The target is a cardiolipin synthase N-terminal domain-containing protein from Corynebacterium glaucum: MEKNPLAELADHLLAALREGWNSLSRGQRRALGAVLVVDSTAKAIALADLARANKRRVRGPKWAWAPLITFVDILGWVSYFAAGKKR

The starting design is a 79-residue minibinder: SESEILKFLYKIQIYYYIDLLKDLVKLFKKVAKAEAEGEEEELEELGGISKQTLAIILFKAVADLLFNIAVYEYIDAND

Its first helix runs along target Trp63 to Phe71 and on to Leu13 and Gly20. Its third helix sets binder Phe59 against target Leu17, Trp21 and Leu32, then passes a charged patch formed by the target's Asp39, Lys43 and Asp73. All structures and outcomes here are model predictions, untested by experiment. Each mutant is made from the current lead, initially this design, and compared with it.

What happens with V62I/D64R/N68Q, all in the third helix? The mutant scores far below the start. Arg64 gains a salt bridge to target Asp73, but puts positive charge beside target Lys43, the aspartate's former partner. Gln68 loses the hydrogen bond to target Thr70's backbone, while Ile62 keeps valine's contacts.

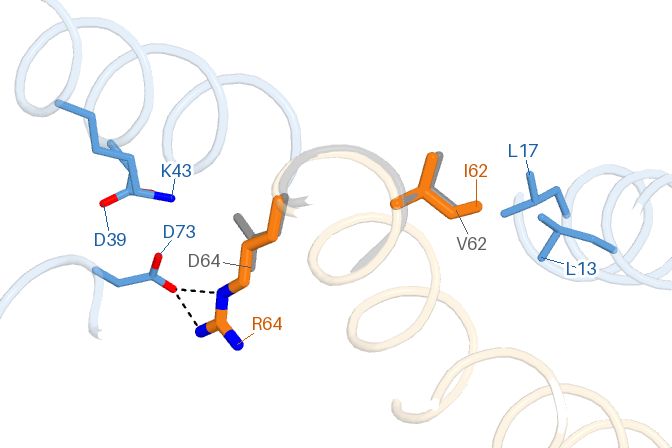
D64R and V62I, with old side chains gray, new ones orange, and target Leu13, Leu17, Asp39, Lys43 and Asp73 blue. Here and below, any dashes link polar atoms that lie close in one sampled model; the text goes by what most predictions agree on, which may be fewer bonds.

How does Y10L/F28Y/D64N fare? Predicted affinity is far lower. Leucine gives up binder Tyr10's hydrogen bonds to target Ala66 and Thr70 and most of its packing, a plausible cause. Tyr28 trades contact with target Glu19 for a hydrogen bond to Gly20's backbone, and Asn64 hydrogen-bonds to target Lys43.

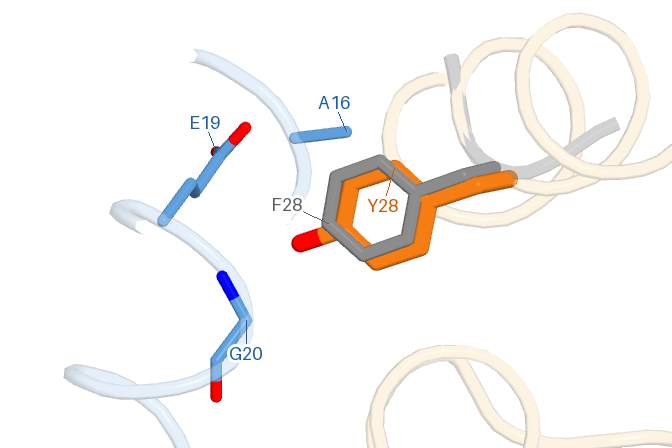
F28Y beside target Ala16, Glu19 and Gly20.

What about V62T/A63R/D64N? It is predicted to strengthen binding and becomes the current lead. Where alanine hardly reached the target, Arg63 forms salt bridges with its Asp39 and Asp73 and hydrogen bonds with Ser40 and the Leu36 backbone, despite nearby Lys43. Neutral Asn64 hydrogen-bonds to target Lys43 and Asp73, removing a negative charge near the aspartates. Together these probably outweigh Thr62's looser packing.

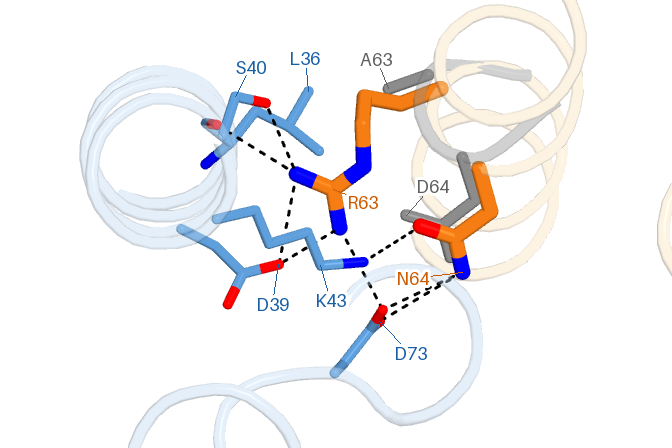
A63R and D64N with target Leu36, Asp39, Ser40, Lys43 and Asp73.

Where does Y16V/L21V/Q52N land? Far below the current lead. Val16 still touches target Phe71, Val21 still touches target Leu13, and Asn52 now hydrogen-bonds to target Ser23. Smaller side chains may fill the space less well, but the contacts offer no clear explanation.

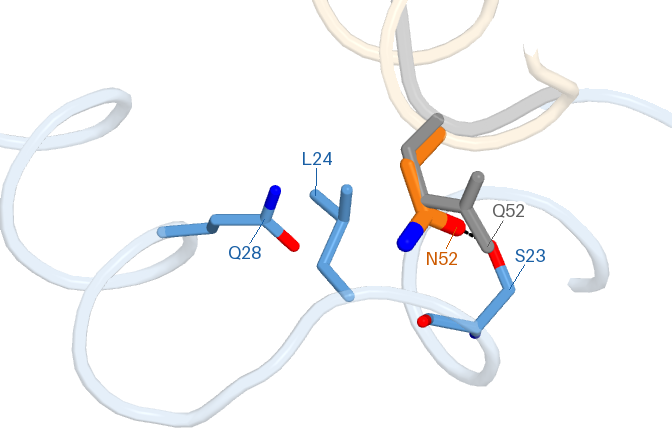
Q52N near target Ser23, Leu24 and Gln28.

What does I5M/N64Y/F67N do? It is predicted to weaken binding greatly, and no reliable complex emerges. Binder Ile5 lay against target Trp63, Asn64 bonded to the charged patch, and Phe67 rested on target Lys43, Leu47 and Thr70. A small polar asparagine seems a poor substitute for that ring.

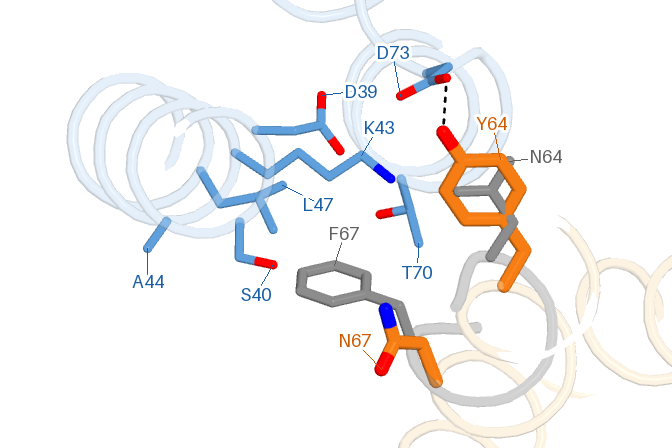
F67N and N64Y with target Asp39, Lys43, Leu47, Thr70 and Asp73.

And K29T/E45K/D76E? This mutant scores above the current lead and replaces it. Thr29 drops lysine's hydrogen bond and packing with target His12, while positions 45 and 76, in the second and third helices, have no lasting target contact before or after. The contacts leave the gain unexplained.

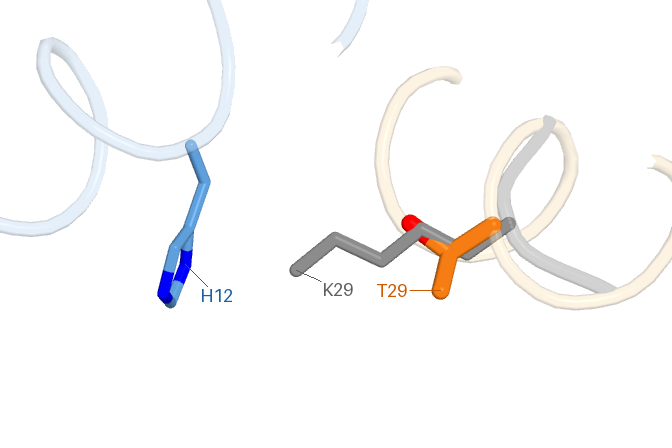
K29T beside target His12.

How does the model treat I18Q/V25W/R63K? Predicted affinity is much lower, and the binder's placement becomes uncertain. Binder Ile18 had touched target Leu6, and Val25 target His12 and Leu13, where tryptophan may be too bulky. Lys63 keeps the charge but lacks arginine's branched tip, which can bond to several partners at once.

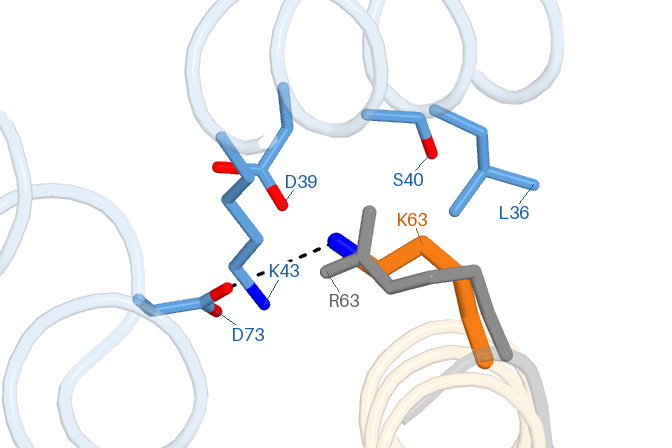
R63K with target Leu36, Asp39, Ser40, Lys43 and Asp73.

What comes of Q13Y/L58I/F67V? The mutant scores far below the current lead. Val67 only grazes target Thr70 and leaves Lys43 and Leu47, suggesting that hydrophobicity without reach is insufficient. Tyr13 keeps target Phe71 but loses Pro67, and Ile58 settles against target Leu17.

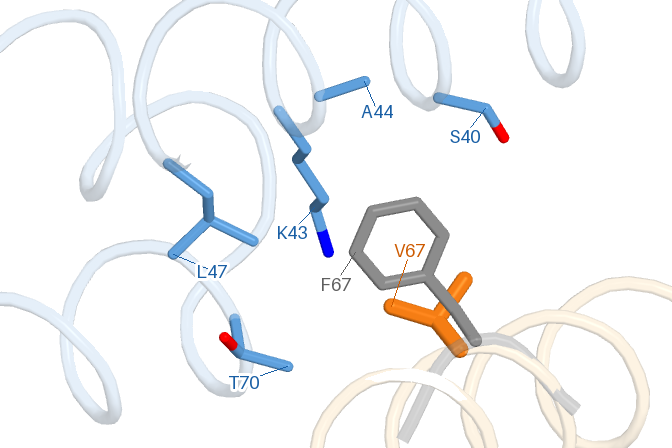
F67V with target Ser40, Lys43, Ala44, Leu47 and Thr70.

What would you expect from Q13D/F28N/F59Y? It is predicted to weaken binding sharply. Asn28 largely abandons the ring's contact with target Ala16, Glu19 and Gly20, and Asp13 places a charge against target Phe71; either could be costly. Tyr59 keeps its packing and adds a hydrogen bond to target Leu17's backbone.

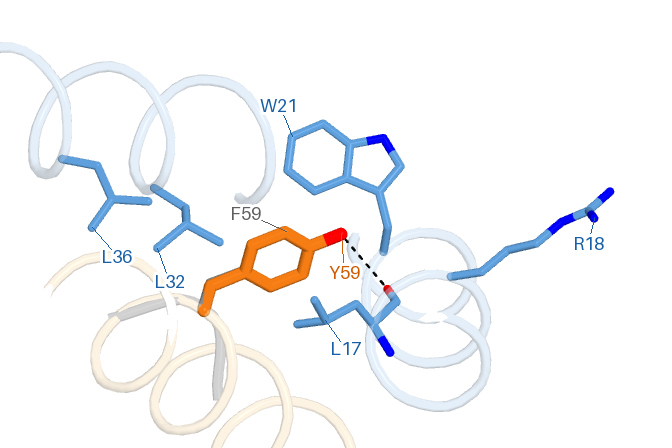
F59Y among target Leu17, Trp21, Leu32 and Leu36.

How about Y10R/A32T/F67R? Predicted affinity is far lower, with no dependable bound arrangement. Binder Ala32 had only brushed target Glu19, but the arginines replace both rings flanking target Thr70. Arg67 might also be repelled by target Lys43.

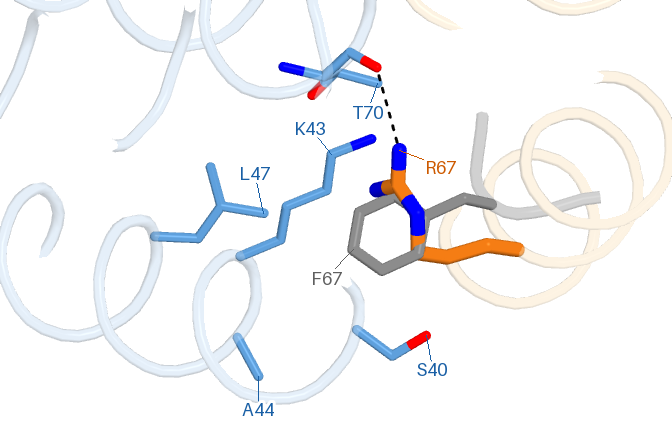
F67R with target Ser40, Lys43, Ala44, Leu47 and Thr70.

Where does L6F/V25M/L58F stand? Well below the current lead. Phe58 packs against target Leu13, Ala16 and Leu17, which leucine only skimmed, Phe6 trades target Pro67 for Lys62 and Ala66, and Met25 keeps valine's partners. Binder Tyr10, Lys22 and Phe28 all lose contacts, so the added bulk may displace the first helix.

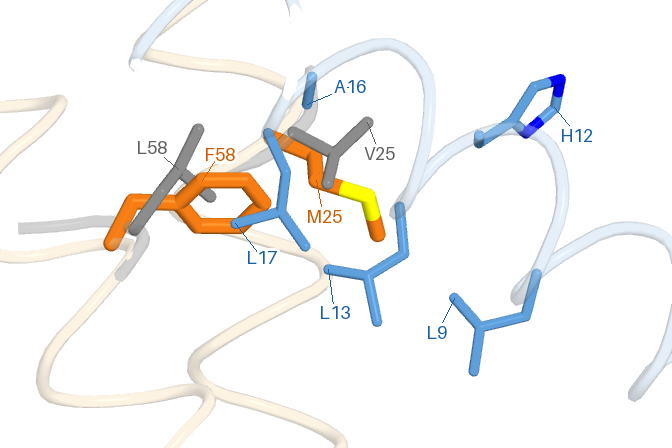
V25M and L58F with target Leu9, His12, Leu13, Ala16 and Leu17.

What is the effect of Y10L/Y15F/N68D? The mutant is predicted to weaken binding substantially. Leu10 again loses the hydrogen bonds to target Ala66 and Thr70, Asp68 slips from Thr70, and position 15 stays off the interface. The repeated result suggests that tyrosine's ring and hydroxyl suit this spot.

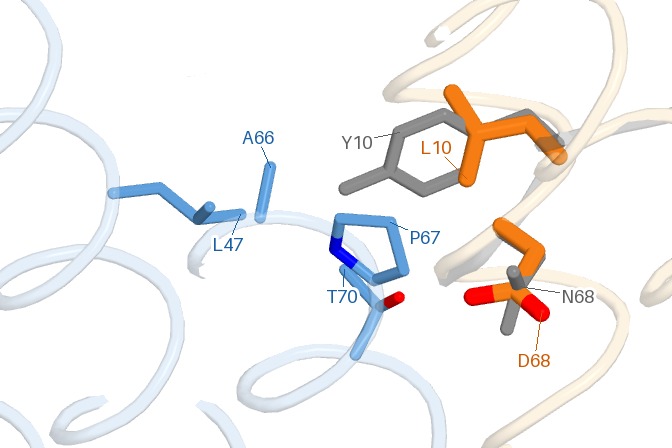
Y10L and N68D with target Leu47, Ala66, Pro67 and Thr70.

How does Q13S/L21M/F67M compare? It scores below the current lead. Met67 touches target Ser40 and Lys43 but loses Leu47 and Thr70, Ser13 loses target Pro67, and Met21 stays on target Leu13. The drop is milder than in the other Phe67 mutants, perhaps because a long nonpolar chain partly replaces the ring.

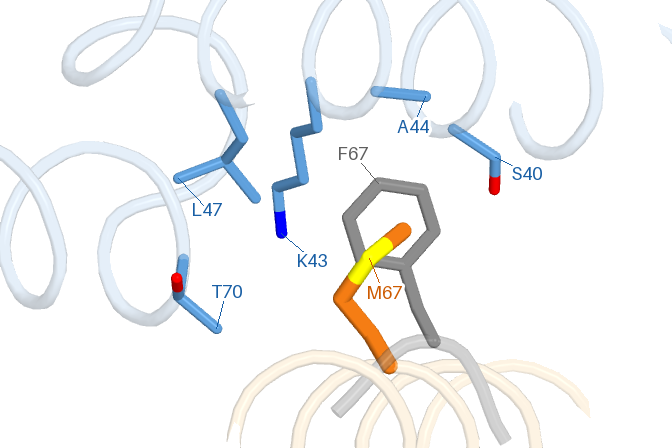
F67M with target Ser40, Lys43, Ala44, Leu47 and Thr70.

What follows from L21Y/F28W/N68S? Predicted affinity is much lower. Tyr21 and Trp28 keep their predecessors' partners around target Leu13 and Ala16, while Ser68 makes only glancing contact with target Thr70. The larger rings may crowd the interface, though the contacts do not show it.

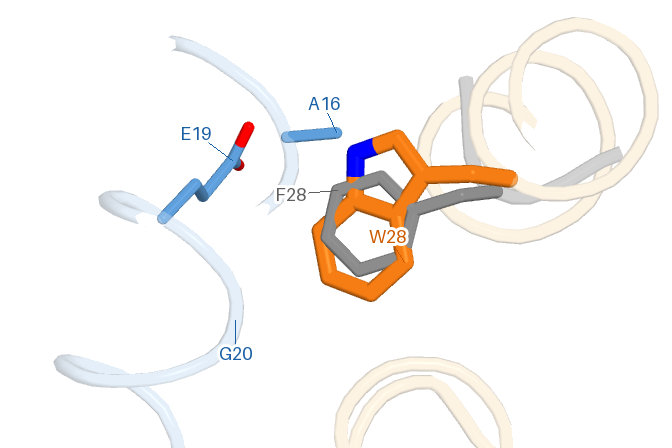
F28W beside target Ala16, Glu19 and Gly20.

And E2L/L9A/F28Y? It scores below the current lead. Leu2 loses a salt bridge to target Lys55, and Ala9 no longer reaches target Trp63 or Pro67. Tyr28 keeps its packing and adds hydrogen bonds to target Glu19 and Gly20, which apparently do not compensate.

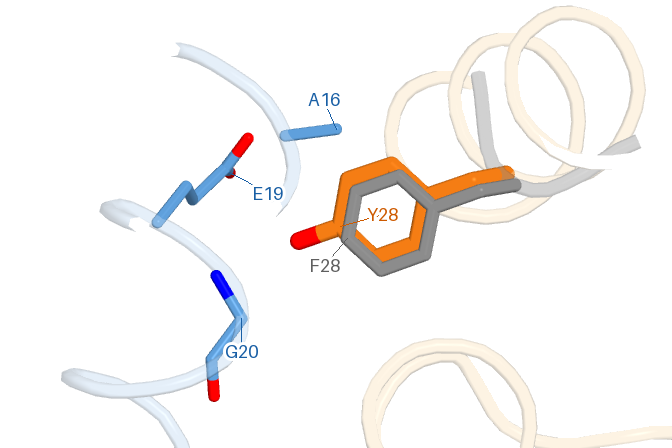
F28Y with target Ala16, Glu19 and Gly20.

What does T29K/E44K/I57K bring? Predicted affinity is higher, making this the current lead. Lys29 restores the hydrogen bond and packing with target His12, while Lys44 and Lys57 make no persistent target contact. Since the mutant that removed Lys29 also improved, that bond alone is a doubtful explanation.

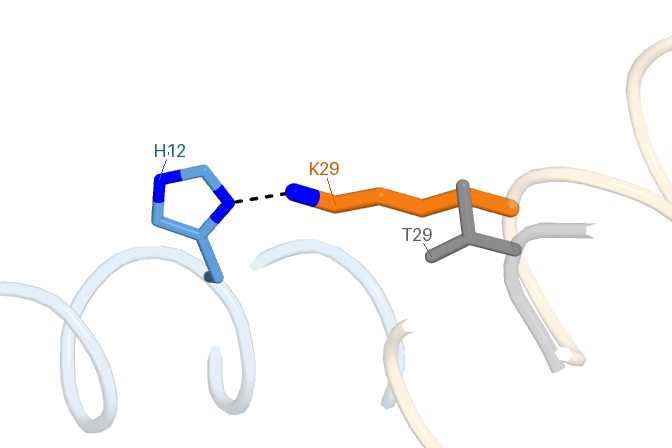
T29K beside target His12.

What happens with F28L/Q52Y/K60G? It is predicted to weaken binding greatly. Leu28 keeps target Ala16 but loses Glu19 and Gly20, and binder Lys29 leaves target His12. Tyr52 adds contact with target Gln28, while Gly60 gives up target Leu32 and may destabilize the third helix.

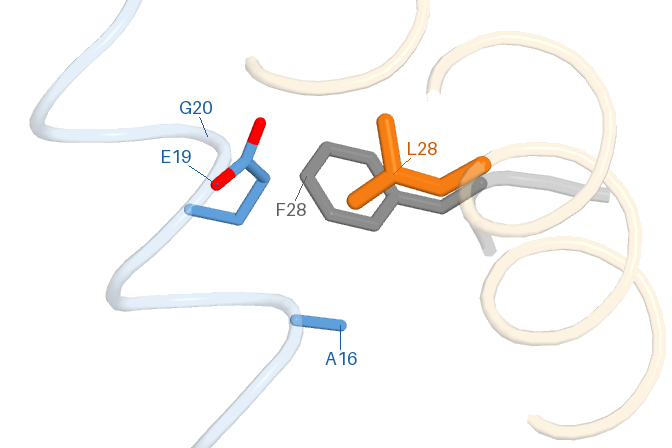
F28L beside target Ala16, Glu19 and Gly20.

The best design overall, scoring far above the start with a confidently predicted interface, carries E44K/E45K/I57K/V62T/A63R/D64N/D76E: SESEILKFLYKIQIYYYIDLLKDLVKLFKKVAKAEAEGEEEELKKLGGISKQTLAIKLFKATRNLLFNIAVYEYIEAND

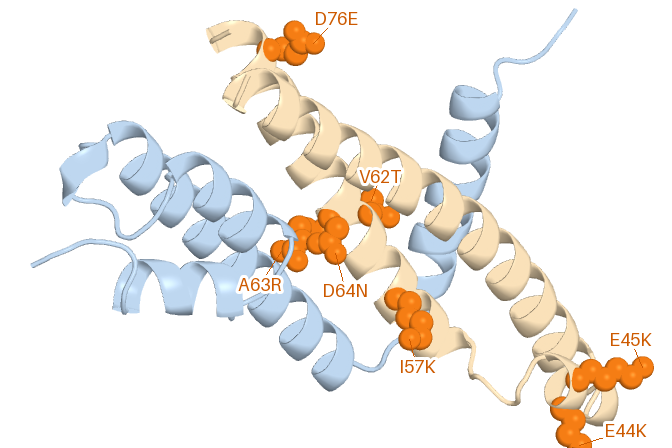
The final complex, with the target pale blue, the binder pale orange, and side chains that differ from the start as orange spheres.

So what does this target want? Every mutant combines edits, so each position's role is an inference. The predictions favor well-fitted aromatic rings on the binder: Tyr10 hydrogen-bonding to target Ala66 and Thr70, Phe28 over target Ala16 to Gly20, Phe59 against target Leu17, Trp21 and Leu32, and Phe67 reaching target Leu47 and Thr70. At the charged patch, they favor binder Arg63 bridging target Asp39 and Asp73, with a neutral Asn64 beside it. Medium-sized hydrophobic residues at binder positions 6, 9, 21 and 25 complete the packing.

The predictions argue against replacing those rings with small or charged side chains, adding bulk around target Leu13, or putting arginine at binder positions 64 or 67, next to target Lys43. Extra hydrogen bonds count for little in these predictions when packing is lost elsewhere.